Side-chain changes in a minibinder against a Paraburkholderia DUF2591 protein

The target is a DUF2591 domain-containing protein from Paraburkholderia: MNVVELTGADLDYWVARAEGYDAEVIAMHGWRYCRIDVPYHGYQVYEPTQNEMLAARIMQKHFYTVGPAPLEDQNEHGGALRVWMAEAQMNPGFHGLCKADSPWVAICRLRVAEAFWGR

The starting design is a helical minibinder of 93 residues: SAFSTPEERAENDRLLEEIQEKAKDKKDDPEVRAMVSILVSLPSIAAELGLDSLEEFLEFALKEVDSNPRFAPFRKALEKHLEAARRLRREAQ

Here is the predicted structure of the unmutated complex.
């Protein structure tokens, strides 16, 4: 699994796995999304890569920092300010960061990296 | 829970497949995506609202769909599956 390339429903799925959900990627009629089965509630869509409230809760729960990437990373994209960085500093077994064109994707990539690499 | 029978769960799955097929050319429209997400999440929504059956669910969903003209193409599918849910409930009594 290459975390830096994960996006969309596949990234949502691995975040769900990291958070302990029973998850499945549904692919049907051109639709592709992550669905979780929540005990006592049933199915729901799980998309922290597109749902800022879910992403923020993940950041808060795991004590991540999130912000714009350093200026040198922005220059690699023609000077446009579009690169975000998420960083884990509070887990003694894992010292990592992830970047993306969205703060929510950066948070999600970091969660997956931490859950499956720093344990 | 809202979908306590395998027959109701299967009927909900058939509805979702039909909605996704009907909406396949509009999957990039944010409002259509939001509606599909709501329909996928109906079991959890019903559990939170205390709704007892697929029938009550689809009645709720139809009211939400009627509030937005973009969702008119999905109304007939919802009505069809509401009738199916009503039949399932009668057969279970």
């Amino acid at each position: 699994m290459n975390v830096v390339e994960l996006t969309g429903a596949d990234l949502d799925y691995w975040v769900a796995r990291a958070e302990g959900y029973d998850a499945e990627v549904i692919a049907m009629h051109g639709w592709r999304y992550c669905r979780i089965d929540v005990p006592y509630h049933g199915y729901q869509v799980y998309e922290p890569t597109q749902n800022e409230m879910l992403a923020a809760r993940i950041m808060q729960k795991h004590f991540y920092t999130v912000g714009p990437a350093p200026l040198e990373d922005q220059n690699e994209h023609g000077g446009a300010l579009r690169v975000w960085m998420a960083e884990a500093q509070m887990n003694p077994g894992f010292h990592g960061l992830c970047k993306a064109d969205s703060p929510w994707v950066a948070i999600c990539r970091l969660r997956v990296a931490e859950a499956f690499w720093g344990r | 829970s809202a979908f306590s029978t395998p027959e109701e769960r299967a009927e909900n799955d058939r509805l979702l497949e039909e909605i996704q097929e009907k909406a396949k050319d509009k999957k990039d429209d944010p409002e259509v995506r939001a509606m599909v997400s709501i329909l996928v999440s109906l079991p959890s929504i019903a559990a939170e609202l205390g709704l007892d059956s697929l029938e009550e669910f689809l009645e709720f969903a139809l009211k939400e769909v009627d509030s937005n003209p973009r969702f008119a193409p999905f109304r007939k599918a919802l009505e069809k599956h509401l009738e199916a849910a009503r039949r399932l409930r009668r057969e279970a009594q």

The site spans target strands and their connecting loops. At one end, target M28, W31 and Y33 offer a largely nonpolar surface to the binder's first two helices. At the other, target H41 through V45 expose backbone groups to helix 2. Every statement about binding here rests on a prediction of the interface, so structures and outcomes alike are computed rather than measured. Each variant is made from, and compared with, the best design so far, called the incumbent. All changes are to binder residues.

S41E replaces a serine on helix 2 that rests against target Q44 and hydrogen-bonds to the backbone of target V45. The mutation is predicted to leave affinity about the same, and the starting design stays. Glutamate keeps both contacts. Elsewhere, binder R33 gains a salt bridge to target E47, while binder P43 loses contact with target G42 and Y43, and binder S44 loses its backbone hydrogen bond to target H41. These shifts may offset one another.

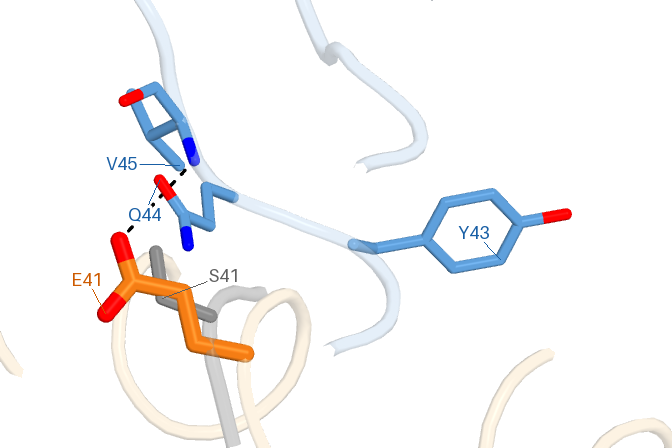
S41E beside target Y43, Q44 and V45, with the old side chain in gray, the new one in orange and target residues in blue. Each close-up shows one of several predicted models, with close polar atoms joined by dashes; only those that persist from model to model count as bonds in the text.

K24G/S37N/S41M/E48Q changes S41 together with a loop lysine that touches target H29 and two helix 2 residues, S37 and E48, that graze target V45 and H41 respectively. The variant's predicted affinity sinks below the incumbent's. No reliable bound arrangement emerges, so its contacts are unknown. A more flexible loop or the loss of the serine hydroxyl could contribute, but the changes cannot be separated.

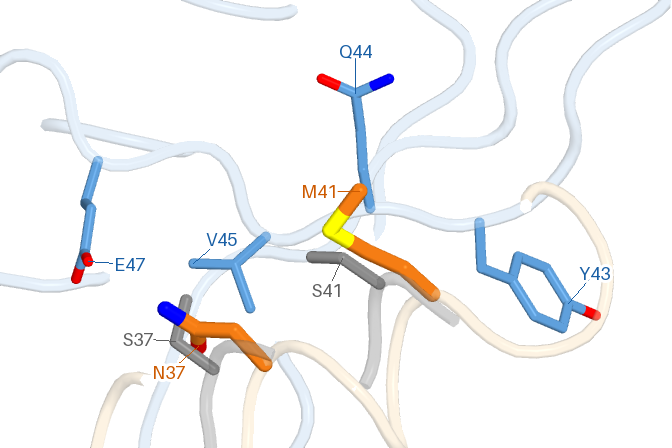
S41M and S37N, superimposed on the incumbent's pose, with target Y43, Q44, V45 and E47.

E21Q/A23H/K27D/R33L alters the binder around the target's H29–W31 segment: E21 touches target H29, A23 and R33 touch target W31, and K27 lies against target G30 and W31. Set against the incumbent, its modelled affinity comes out behind. The binder cannot be placed with confidence, possibly because the changes together disturb the enclosure of the tryptophan.

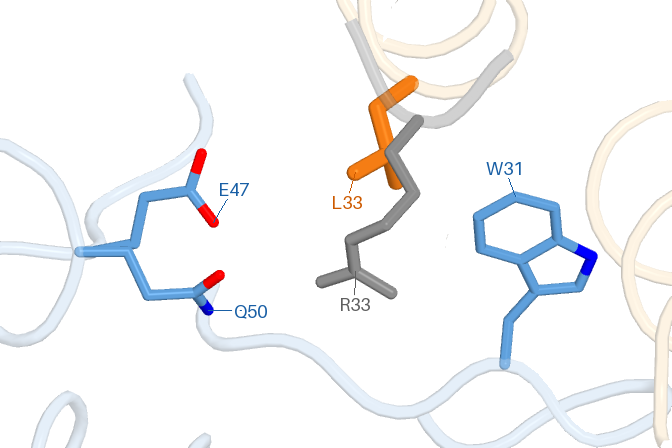
R33L, superimposed on the incumbent's pose, with target W31, E47 and Q50.

S41V puts a branched, nonpolar side chain where serine meets target Q44 and the V45 backbone. In the prediction, it appears to compromise binding, and the complex is poorly defined. Valine has no side-chain hydrogen-bonding group, whereas serine and glutamate do, which suggests that this position needs a suitably placed polar atom.

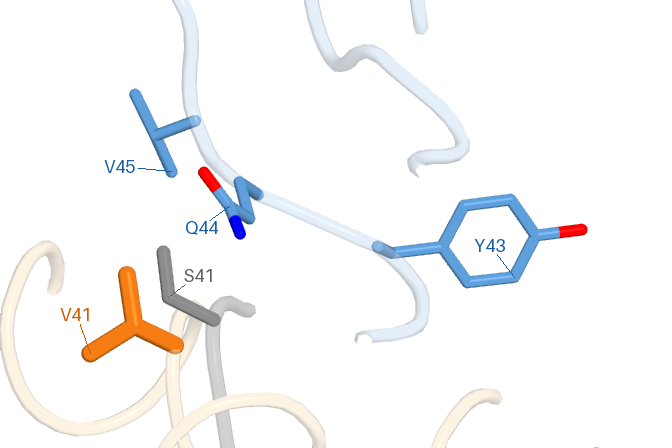
S41V with target Y43, Q44 and V45.

E17A/S37E/V40G/E48Q shortens E17, which touches target M28, and removes the side chain of V40, which sits among target Y33, R35 and V45. It also alters the marginal contacts at binder S37 and E48. With these changes, the binder is expected to hold the target more loosely, and it has no dependable modelled position. Glycine could both leave a gap and destabilize helix 2, although its effect is not isolated.

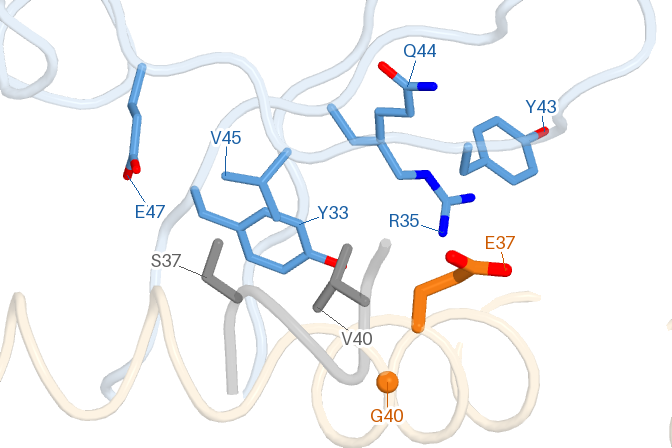
V40G and S37E with target Y33, R35, Y43, Q44, V45 and E47.

Q20F replaces a helix 1 glutamine that lies against target W31 and Y33, with a hydrogen bond to Y33 and another from its backbone to W31. The mutation greatly boosts predicted affinity, and this variant becomes the incumbent. Phenylalanine gives up the bond to Y33 but keeps the backbone bond and touches both aromatic residues, while also reaching target M28 and H29. Covering this nonpolar patch with a broad ring is probably worth more than the lost polar contact.

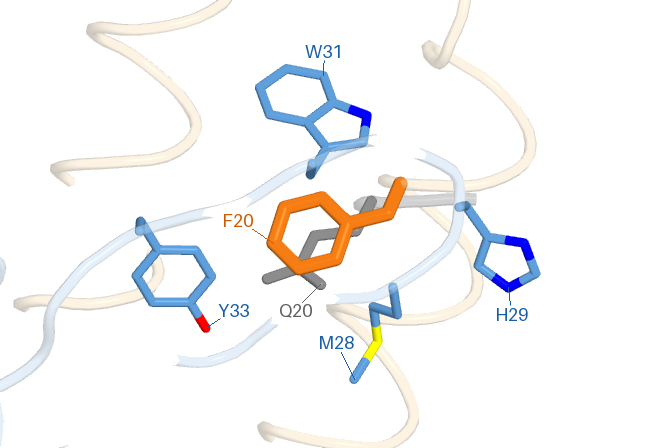
Q20F with target M28, H29, W31 and Y33.

P43M exchanges the helix 2 proline that fits against target G42 and Y43 for a long, flexible residue. The variant's computed affinity falls far below that of the Q20F incumbent, with no trustworthy docking geometry. Target glycine allows a close approach, which may suit the compact proline ring and leave little room for methionine.

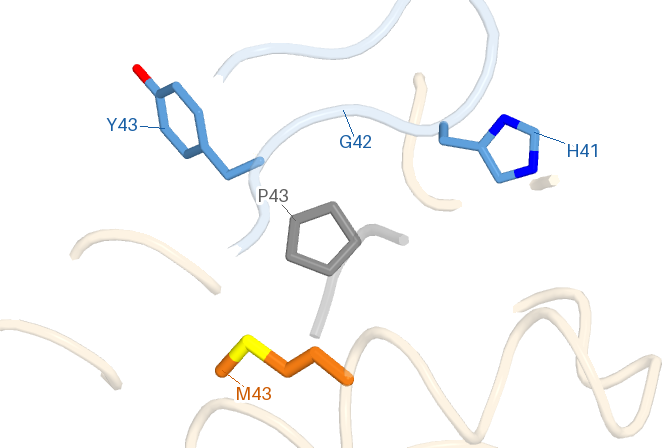
P43M, superimposed on the incumbent's pose, with target H41, G42 and Y43.

V40T swaps a methyl group for a hydroxyl in the side chain that contacts target Y33, R35 and V45. Its predicted affinity comes out far behind the incumbent's, and its placement is uncertain. Because threonine and valine have nearly the same shape, the likely cost is burying a polar group against a surface that favors hydrocarbon.

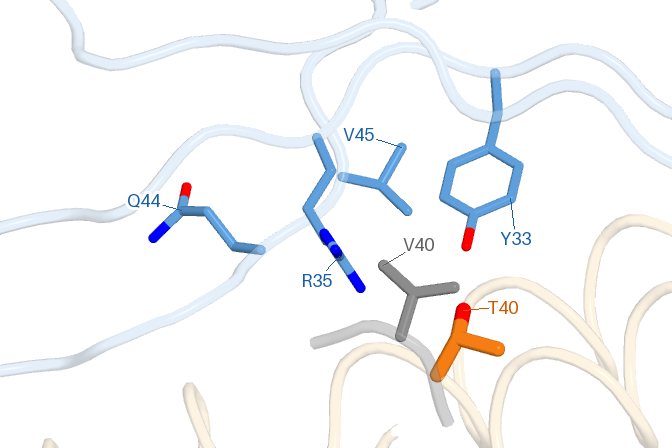
V40T, superimposed on the incumbent's pose, with target Y33, R35, Q44 and V45.

S41N introduces an amide at the serine that adjoins target Q44 and bonds to the V45 backbone. It appears to compromise modelled binding severely, leaving no reliable contacts to inspect. Polarity alone therefore seems insufficient. Small serine and flexible glutamate may each find a fit that asparagine and valine, which branch closer to the backbone than glutamate does, cannot.

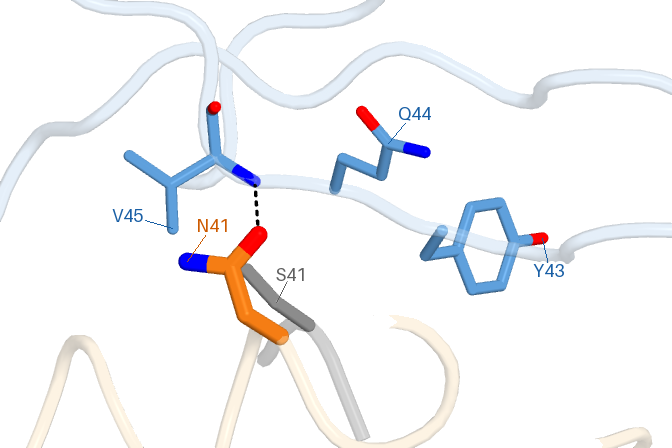
S41N with target Y43, Q44 and V45.

S44Y replaces a helix 2 serine that hydrogen-bonds to target Q44 and to the backbone of target G42 and Y43, while its own backbone bonds to that of target H41 and Y43. Carrying tyrosine, the binder is predicted to bind far more loosely, and no convincing complex forms. The ring is probably too large for the close approach this network requires.

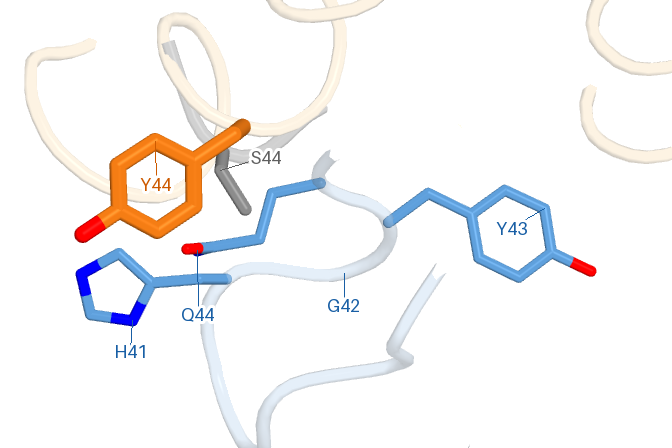
S44Y, superimposed on the incumbent's pose, with target H41, G42, Y43 and Q44.

K27T shortens the loop residue that lies across target G30 and W31. The mutation spares predicted affinity without improving it and is not carried forward. Threonine retains only the W31 contact, while the backbone of binder A23 gains a hydrogen bond to target W31 and binder K24 meets target H29. Small adjustments around the loop may compensate for the shorter side chain.

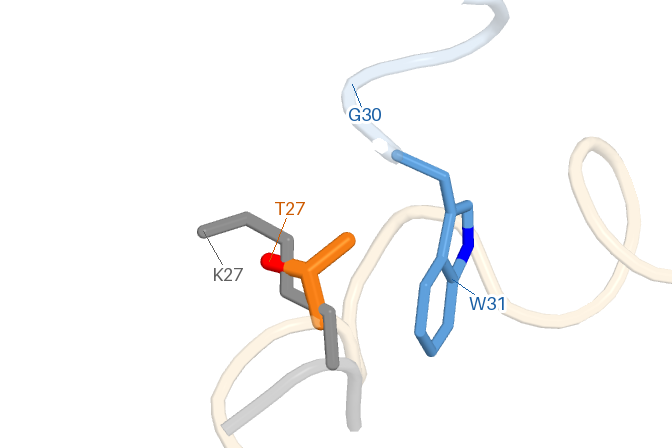
K27T with target G30 and W31.

V36I adds one carbon to a helix 2 side chain that touches target W31. The variant's predicted affinity rises above the incumbent's, and V36I is kept alongside Q20F. Isoleucine reaches target Y33 as well as W31, and binder K27 gains a hydrogen bond to the backbone of target H29. The extra carbon plausibly fills space beside the two rings while preserving valine's branched, nonpolar character.

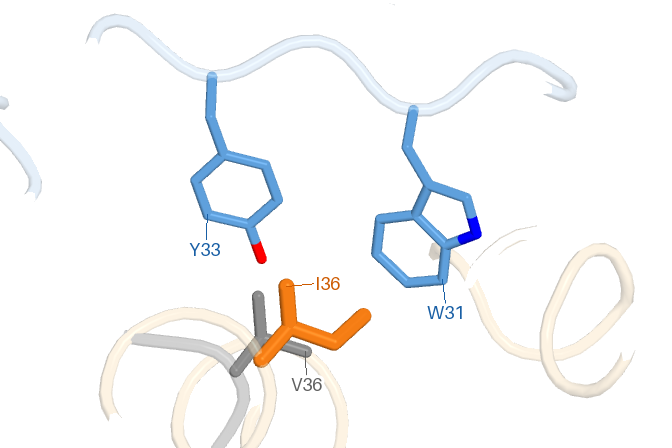
V36I with target W31 and Y33.

R9M/D13Q/S44L/A47L involves both interface helices. In the incumbent, R9 forms a salt bridge with target D37 and leans on target Y43, and D13 pairs with target R35. Binder S44 hydrogen-bonds along target H41 to Q44, and A47 touches target H41. The variant's computed affinity comes out far behind, with no well-defined binding mode. Losing the charge pairs and the serine hydroxyl together is a plausible cause; S44Y suggests that position 44 contributes, but its share is unknown.

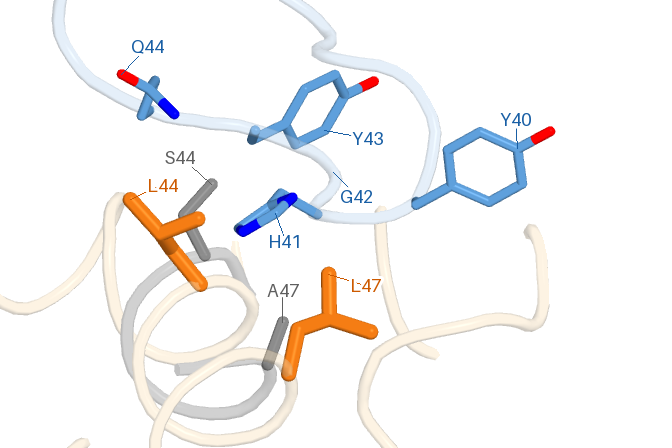
S44L and A47L, superimposed on the incumbent's pose, with target Y40, H41, G42, Y43 and Q44.

N68E adds a negative charge at a loop position that has no persistent contact with the target. In the prediction it appears neutral, and the incumbent is retained. Glutamate makes no lasting contact either, which probably explains why the change matters so little.

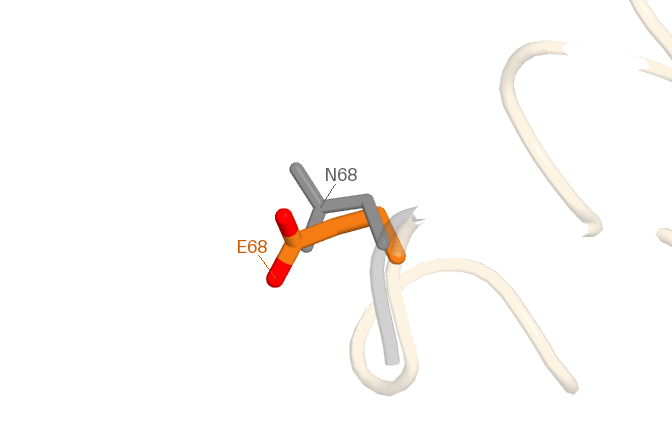
N68E, with no target residue near enough to be drawn.

L42I moves the branch point of a helix 2 side chain that does not consistently touch the target. With this change, the binder is expected to bind more loosely. Isoleucine likewise makes no steady contact, so the contacts do not explain the result. An effect on the helix that carries binder S41, P43 and S44 is possible.

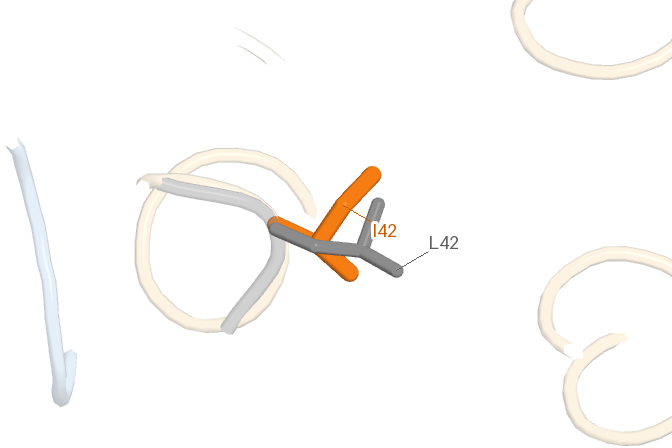
L42I, with no target residue near enough to be drawn.

V40I/A47V/E64L/A84R enlarges V40, which now touches target R35 and V45, and A47, which touches target H41. It also changes E64 on helix 3 and A84 on helix 4, neither in regular contact with the target. The combination boosts predicted affinity, and all four changes are carried forward. I40 adds target Y33 to its neighbors, V47 stays against target H41, and L64 and R84 remain outside the interface. Binder R9 gains a hydrogen bond to target Y43, while binder P43 loses contact with that residue. Fuller nonpolar packing at position 40 would fit the threonine and glycine results, but no single change can be credited.

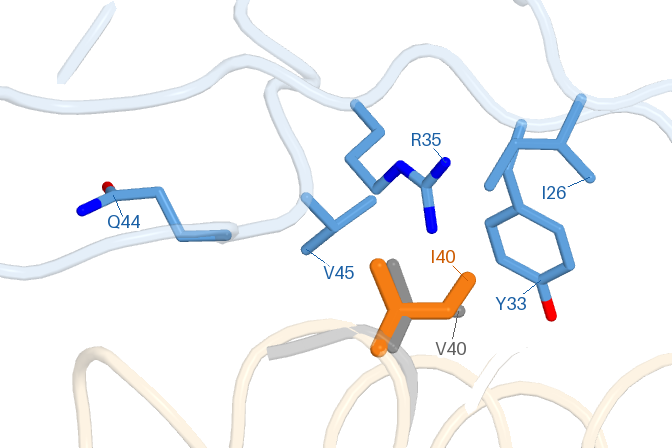
V40I with target I26, Y33, R35, Q44 and V45.

R33I/I36L/P43F/V47T runs along helix 2. Binder R33 now forms a salt bridge with target E47 and lies against target Y33, to which its backbone also hydrogen-bonds. I36 contacts target W31 and Y33, P43 meets target G42, and V47 meets target H41. The variant's predicted affinity sinks far below the incumbent's, and its position on the target is unresolved. Bulk at position 43 may again interfere, as suspected for methionine, though the lost salt bridge and the other changes could also matter.

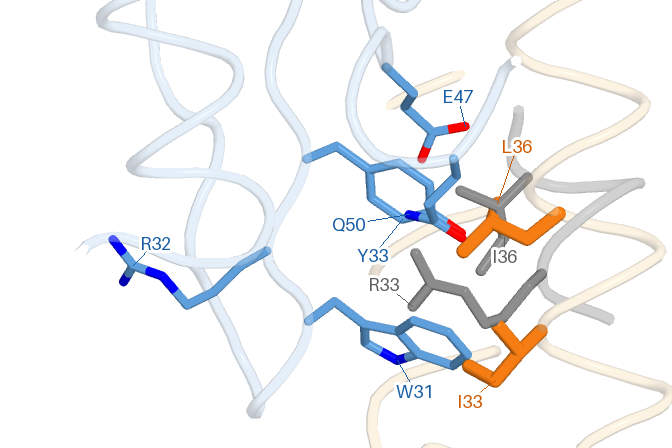
R33I and I36L, superimposed on the incumbent's pose, with target W31, R32, Y33, E47 and Q50.

The best design overall carries Q20F/V36I/V40I/A47V/E64L/A84R. Its interface is modelled with confidence, and it is predicted to bind far better than the starting design.

Its sequence is: SAFSTPEERAENDRLLEEIFEKAKDKKDDPEVRAMISILISLPSIAVELGLDSLEEFLEFALKLVDSNPRFAPFRKALEKHLERARRLRREAQ

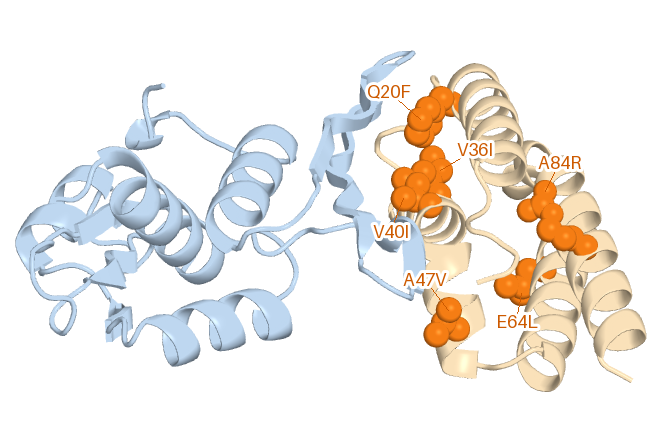
The final complex, with the target in pale blue, the binder in pale orange and side chains that differ from the start as orange spheres.

The predictions favor a binder that covers the target's nonpolar patch closely. An aromatic ring at binder position 20 gives the largest gain and, in the final complex, reaches target I26, M28, H29, W31 and Y33. Isoleucine at 36 extends this cover, and position 40 favors a branched hydrocarbon against target Y33, R35 and V45. Isoleucine at 40 and valine at 47 are supported only as part of a combined change.

Along target H41 to V45, the predictions favor a close fit: serine at binder position 44, proline at 43, and serine or glutamate at 41, with leucine retained at 42. Salt bridges from binder R9, D13 and R33 to target D37, R35 and E47, respectively, complete the modelled interface, although none is tested alone. The changes to avoid, by the same predictions, are added bulk at 43 or 44, a polar side chain at 40, valine or asparagine at 41, and isoleucine at 42.